A nanobody against a DUF2007 domain-containing protein from Bacteroidota

Target sequence: MEKSDLRLLISIDDRVIAGDIQSLLEESEIYTILSSDNPASSVLGTYGFNSTESIDVMINEDDYKRAVEILSDSPYNELVSNV

Starting nanobody: QVQLQESGGGLVAAGGSLRLSCAASGNISGIILMGWYRQAPGKERELVASIGSYGGTYYADSVKGRFTISRDNAKNTVYLAMASLKPEDTAVYYCAALTISGLLSPSRRRGEMDYWGQGTQVTVSS

Folding the sequences together gives this model.
Amino acid sequence: MEKSDLRLLISIDDRVIAGDIQSLLEESEIYTILSSDNPASSVLGTYGFNSTESIDVMINEDDYKRAVEILSDSPYNELVSNV
Amino acid sequence: QVQLQESGGGLVAAGGSLRLSCAASGNISGIILMGWYRQAPGKERELVASIGSYGGTYYADSVKGRFTISRDNAKNTVYLAMASLKPEDTAVYYCAALTISGLLSPSRRRGEMDYWGQGTQVTVSS
């Protein structure tokens, strides 16, 4: 699978949730790649440091519409209601 | 209005095995993640393992290869199979659940869970 065919489906600030979404999509034979986006710059939060890790759920462009439909029919529906 | 009920704790010799269960009831349709935390005396509560609705899992490094989290959707129950137990695994084990509403809350901190069980004691004798 070439990287140029991939599209961002959603970004999630929780590695376990991102993995659960990947599992859901792969049950329906949608290939997914999880890409970690650790910011190079420091962002100070309540506990003062790089407090956020964003995980990008990447899928093939050809699968995008079907992936959104699958998520819309799942407990994750609120994540894609305005994608 | 989610209730979590743990069971399966007890006393076991080092090297032994236990299986914890956590049954969820009430308004469970929004649950996306369930997990096990533990707290030993004088220590902070720590995440041990978690599982998403579709099988995404996490394990703390201290338990990888020894503990297995699993779920039975028909019973709304999550299990923690604990093998090769060590005295340092001695703690109160708590079941916890995260809902989609909790995940999307603007004030949520990473790892924060919405609902907690009462805890079950696991004691590993040497």

The site comprised a helical face of the target bearing V16, I17, D20 and L24, a neighbouring patch at P75, Y76, E78 and L79, and loop residues including D14 and S51. The nanobody's CDR2 backbone hydrogen-bonded to D20, CDR1 lay over I17, and CDR3 stretched from L79 to the loops. Numbering is sequential along each chain, rather than by an antibody scheme. All structures and outcomes here are model predictions, untested by experiment. Each mutant was compared with the parent sequence, meaning the best design up to that point.

1. The L33V+G52N mutant was expected to bind far more weakly than the parent sequence. In the parent, L33 of CDR1 rested on target V16 and I17, and G52 of CDR2 lay just within reach of target D20. The mutant could not be placed reliably. Shortening a hydrophobic contact or crowding the backbone near D20 could each have been responsible.

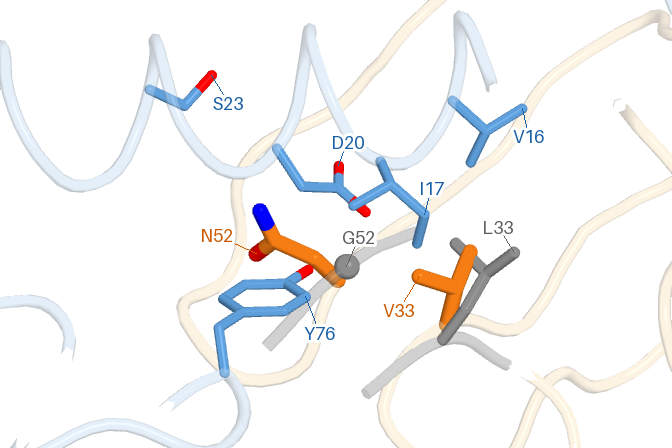
L33V+G52N near target V16, I17 and D20, with old side chains in gray, new ones in orange and target residues in blue. The close-ups each come from a single predicted structure, whose polar contacts are dashed; a bond that most other predictions lack is treated as absent in the text.

2. With R108Y+R110G, the nanobody was predicted to associate more readily, and both CDR3 substitutions were carried forward. R108 had formed a salt bridge with target D14; tyrosine instead hydrogen-bonded to it and packed against it. Glycine gave up R110's contacts with target S51, T52 and E53. Meanwhile nanobody L47, in the framework, and Y58 gained target Y47, and I32 gained target P75, although L33 lost target V16. The new packing may have outweighed the lost arginine contacts.

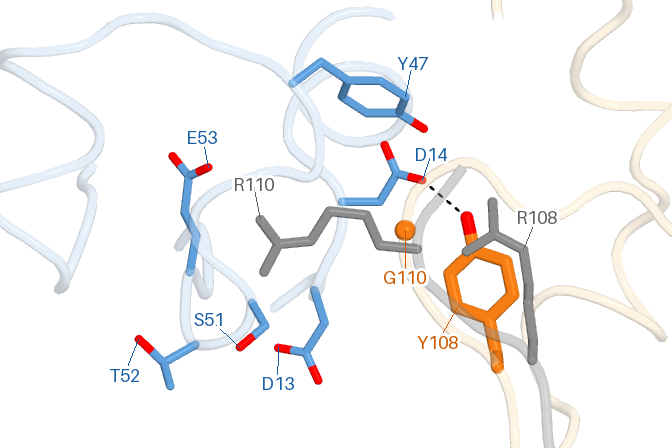
R108Y+R110G with target D13, D14, Y47 and S51 to E53.

3. Swapping in I100V+L103R left a much weaker predicted binder. In CDR3, I100 had sat against target Y76, E78 and L79, and L103 had grazed target I17 and L79. No dependable pose emerged. Trimming the isoleucine and bringing a charge close to hydrophobic side chains were both plausible costs.

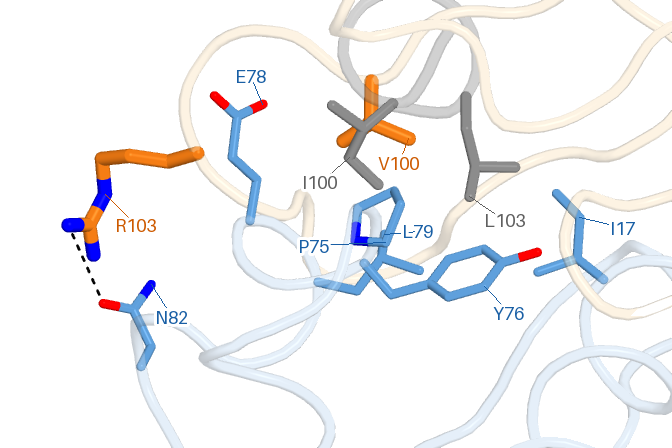
I100V+L103R with target I17, Y76, E78 and L79.

4. The S50K+G111L mutant was expected to bind on a par with the parent sequence, which was retained. Lysine in CDR2 improved on serine's marginal contact, packing on target V16 and forming a salt bridge with D14. Leucine in CDR3 found no steady partner, and nanobody L47 and Y58 both came off target Y47. The gains and losses may have cancelled.

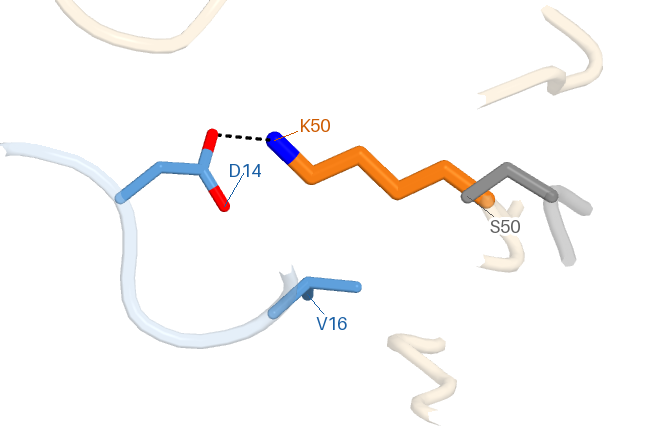
S50K with target D14 and V16.

5. With S53N+S101F, association was predicted to improve, and this mutant became the parent sequence. Asparagine in CDR2 kept serine's backbone hydrogen bond to target D20. In CDR3, S101 had scarcely reached target E78, whereas phenylalanine packed against it, presumably along the glutamate's aliphatic stem. That seemed the likelier source of the gain, though it was never tested alone. Nanobody Y54 lost its contact with target P75.

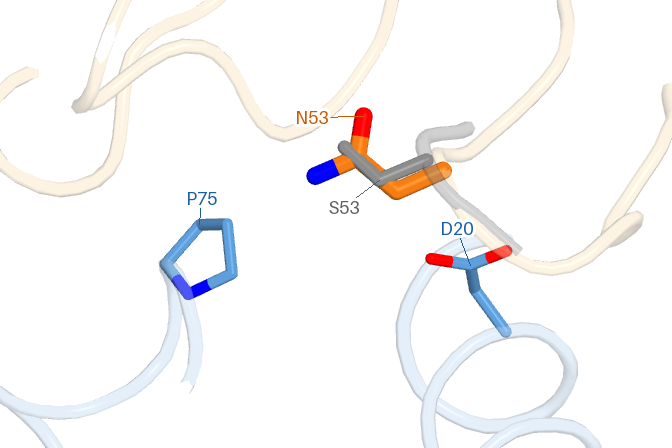
S53N with target D20 and P75.

6. Introducing I31Y+G111V made for a weaker predicted binder. I31 in CDR1 had only brushed target P75, and tyrosine made no lasting contact. G111 by now formed a backbone hydrogen bond to target Y47, which valine lost. Nanobody Y58 moved from target Y47 to V16, which L33 also regained. A branched residue may have disfavoured the local backbone shape that glycine allowed.

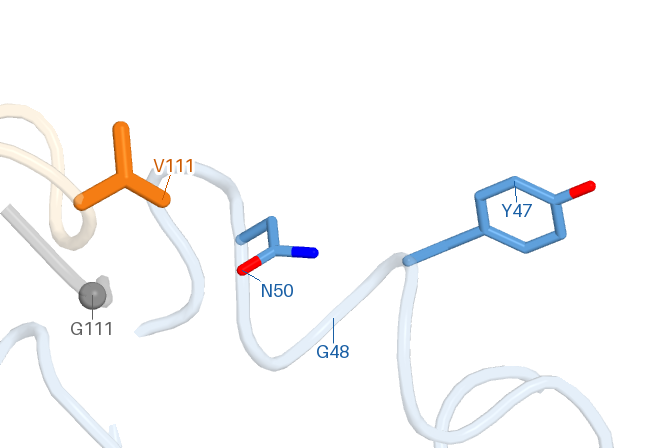
G111V with target Y47, G48 and N50.

7. The I32L+G111F mutant was expected to bind less tightly than the parent sequence. Leucine preserved I32's contacts with target I17, P75 and Y76, while F111 switched its backbone hydrogen bond from target Y47 to D14. Nanobody L47 and Y58 left target Y47, and I100 left Y76. Extra packing on target V16 and I17 apparently did not compensate. As before, replacing G111 coincided with poorer coverage of target Y47.

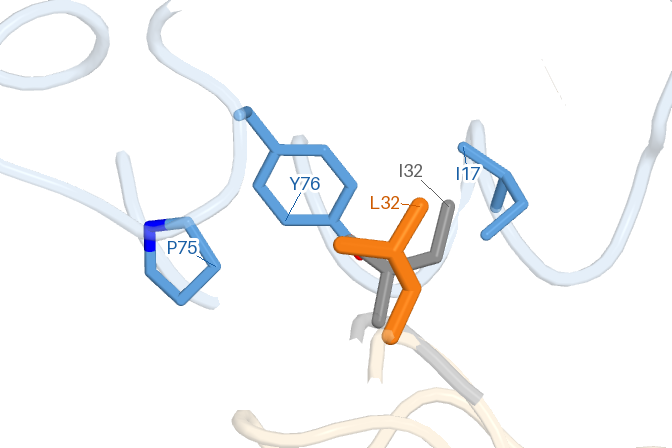
I32L with target I17, P75 and Y76.

8. With S50M+L104F, the nanobody was predicted to associate about as readily as the parent sequence, and neither substitution was kept. Methionine, like serine, only skimmed target V16 and Y47. Phenylalanine in CDR3 covered target E78 and L79 as leucine had, and nanobody Y54 recovered target P75. The larger hydrophobic side chains seemed to fit without finding new partners.

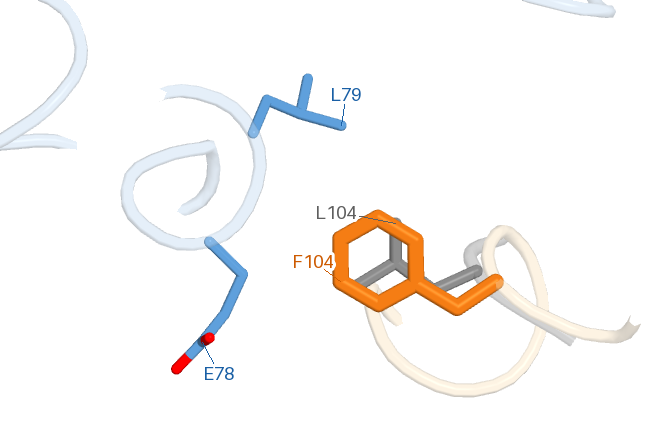
L104F with target E78 and L79.

9. Swapping in S29K+Y54H lowered the predicted affinity. Position 29 in CDR1 stayed at the fringe of target P75. In CDR2, histidine retained Y54's backbone hydrogen bond and its packing on target D20, S23 and L24, and even added a hydrogen bond to D20, but it no longer reached Y76. The extra polar bond was perhaps a poor exchange for the larger ring.

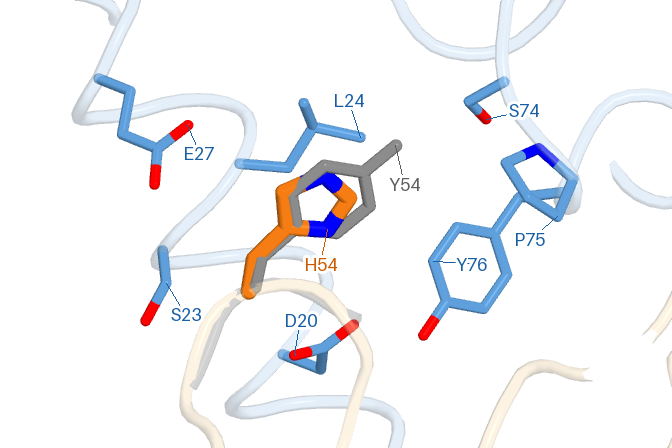
Y54H with target D20, S23, L24 and Y76.

10. The G55A+Y58L mutant was expected to show weaker binding than the parent sequence. Alanine kept G55's backbone hydrogen bond to target D20. Y58, also in CDR2, had rested on target Y47, but leucine lay against V16 instead, and nanobody L47 lost target Y47 too. Loss of the aromatic pairing was a reasonable explanation, although alanine may also have strained the turn.

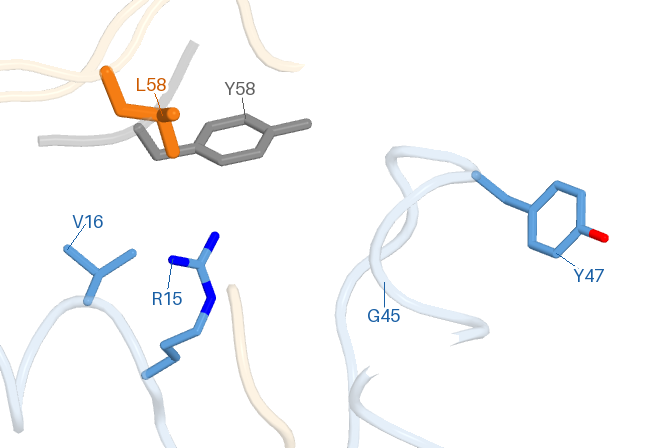
Y58L with target V16 and Y47.

11. With N53A+G56H, the nanobody was predicted to associate more readily, and this pair was carried into the parent sequence. Both CDR2 positions kept their backbone hydrogen bonds to target D20, which need no particular side chain. Histidine added packing on target V16, G19 and D20, plausibly because a glycine in the target helix left room for a ring. Nanobody Y54, Y58 and L98 also gained target P75, V16 and I17, respectively.

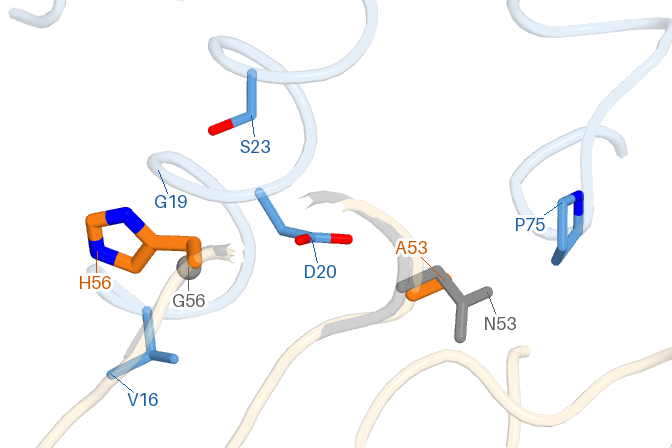
N53A+G56H with target V16, G19, D20 and P75.

12. Introducing Y54L+G111D left a weaker predicted binder. Leucine kept all of Y54's partners: target D20, L24, P75 and Y76. Aspartate traded G111's hydrogen bond to target Y47 for packing on S51. Nearby contacts were reshuffled, with nanobody I32 losing target P75 and L33 sliding from target I17 to V16. The lost hydrogen bond, or an added negative charge near an acidic surface, may have mattered, but a poorer fit by leucine could not be excluded.

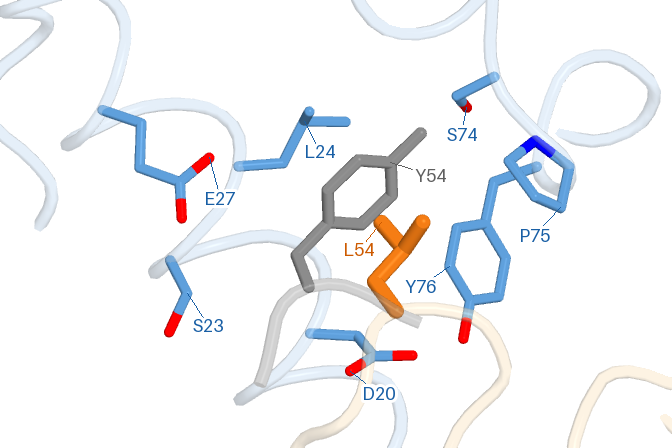
Y54L with target D20, L24, P75 and Y76.

13. The I31F+S50F mutant was expected to bind about as well as the parent sequence, which stayed in place. F31 lost isoleucine's faint contact with target P75. F50 packed on target Y47, which serine had only grazed, while nanobody L98 came off target I17. Position 50 had now accepted three quite different side chains, always alongside another substitution and without net predicted benefit.

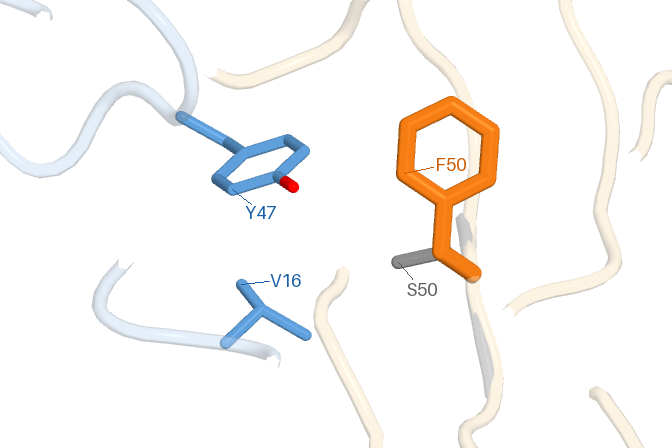
S50F with target V16 and Y47.

14. With G52Q+I100K, association was predicted to be far poorer, and no reliable complex was obtained. Glutamine added bulk where G52 had lain near target D20, and lysine put a charge where I100 had nestled against target Y76, E78 and L79. Both positions had figured separately in earlier mutants that could not be placed, suggesting tight constraints, though neither was isolated.

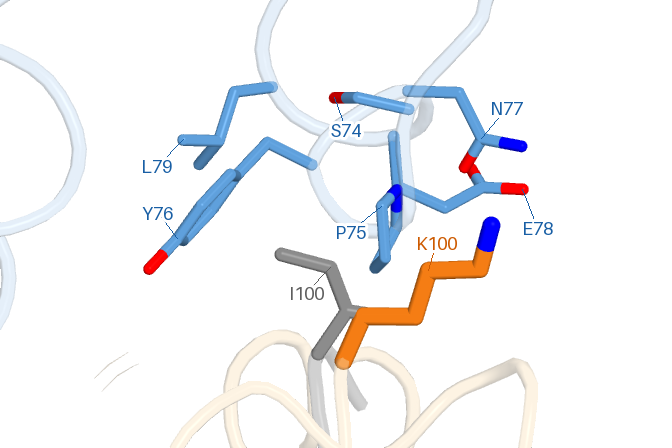
I100K, overlaid on the parent's pose, with target Y76, E78 and L79.

15. Swapping in L98A+L103D produced a much weaker predicted binder. Both CDR3 leucines had packed on target I17, and the mutant had no well-defined binding mode. Alanine would remove much of that nonpolar cover, while aspartate would bring a charge against the isoleucine and close to target D14. Either could have destabilised the interface.

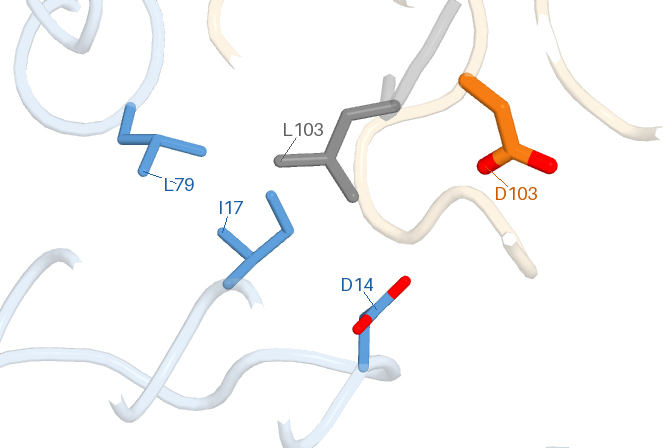
L103D, overlaid on the parent's pose, with target D14, I17 and L79.

16. The Y54V+R109Q mutant was expected to bind far more weakly than the parent sequence. Valine kept the backbone hydrogen bond to target D20 and packed on the helix, but fell short of P75 and Y76. In CDR3, glutamine lost R109's packing on target N50 and merely brushed T52. Nanobody L47 and Y58 lost target Y47, and L98 lost target I17, so the damage appeared to spread across the site.

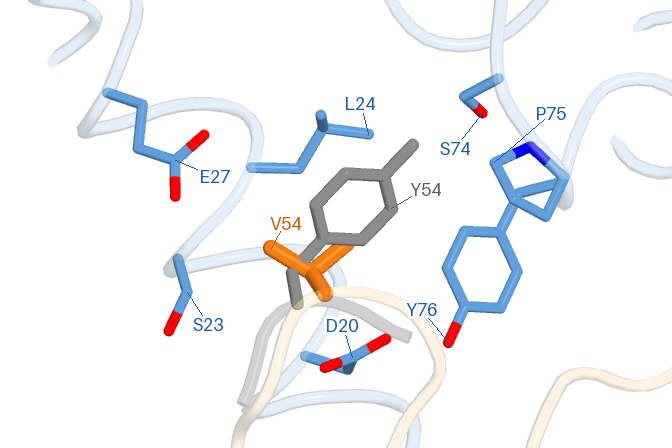
Y54V with target D20, S23, L24, P75 and Y76.

17. With I100L+Y108H, the nanobody was predicted to associate much less readily. Leucine touched the same target residues as I100, namely Y76, E78 and L79, but neighbouring F101 came off E78. Histidine lost Y108's hydrogen bond and packing with target D14, remaining only loosely near it. The shorter ring and the altered branching may both have counted, though the contacts did not fully explain so large a drop.

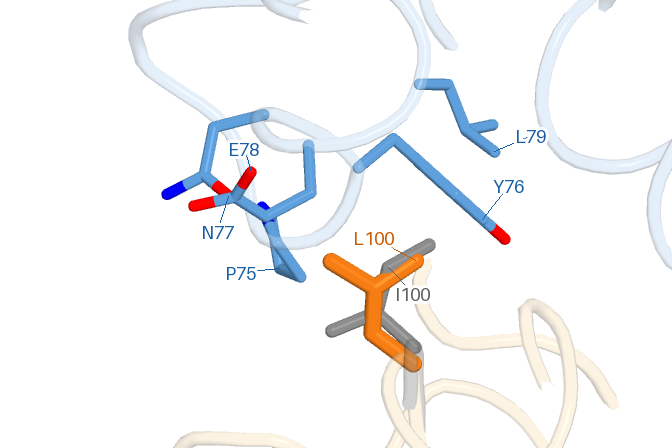
I100L with target Y76, E78 and L79.

18. Introducing L104H+R109N left a weaker predicted binder. L104 had packed on target E78, whereas histidine only skimmed E78 and L79. Asparagine gave up R109's contact with target N50 and barely reached S51. Nanobody Y58 and L98 also lost target Y47 and I17, respectively. A more polar residue at 104 and a shorter one at 109 probably loosened the hold of CDR3.

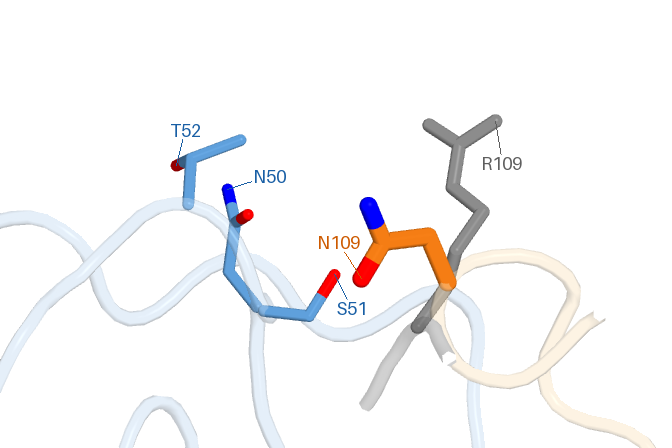
R109N with target N50, S51 and T52.

The best design overall was mutant 11, which differed from the start by S53A+G56H+S101F+R108Y+R110G. It was predicted to bind far better than the starting nanobody, although its modelled interface carried only moderate confidence.

Final nanobody: QVQLQESGGGLVAAGGSLRLSCAASGNISGIILMGWYRQAPGKERELVASIGAYGHTYYADSVKGRFTISRDNAKNTVYLAMASLKPEDTAVYYCAALTIFGLLSPSYRGGEMDYWGQGTQVTVSS

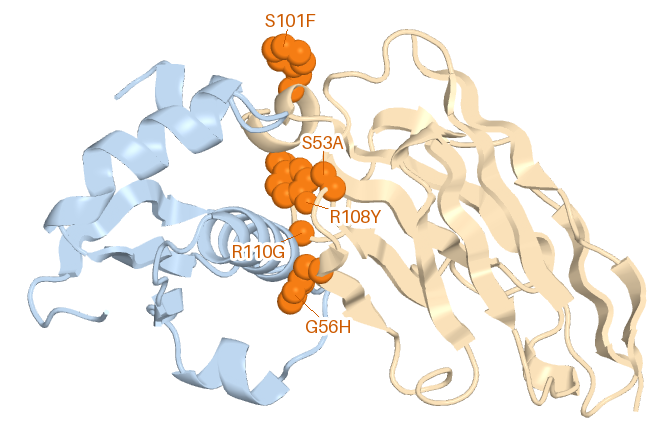
The final complex, with the target in pale blue, the nanobody in pale orange and side chains that differ from the start as orange spheres.

For this target, the predictions favoured a CDR2 backbone at positions 53 to 56 that hydrogen-bonds to target D20, with tyrosine at 54 spanning target L24, P75 and Y76, and histidine at 56 over target V16 and G19. They favoured hydrophobic cover for target I17 from nanobody I32, L33, L98 and L103, and for the target's Y76, E78 and L79 patch from I100, helped at E78 by F101 and a leucine or phenylalanine at 104. Along the loops, the preferred arrangement set nanobody Y108 against target D14 and R109 against target N50, with glycine at 110 and nanobody L47, Y58 and the G111 backbone holding target Y47.

Since substitutions always came in pairs, the cautions are inferences. The predictions argued against side chains at nanobody position 52, charges at 100 or 103, smaller residues at 54, 108 or 109, and even conservative replacements of I100. Replacing G111 never accompanied an improvement, whereas position 50 appeared tolerant. Despite the site's acidic residues, the predicted gains came with added packing rather than added positive charge.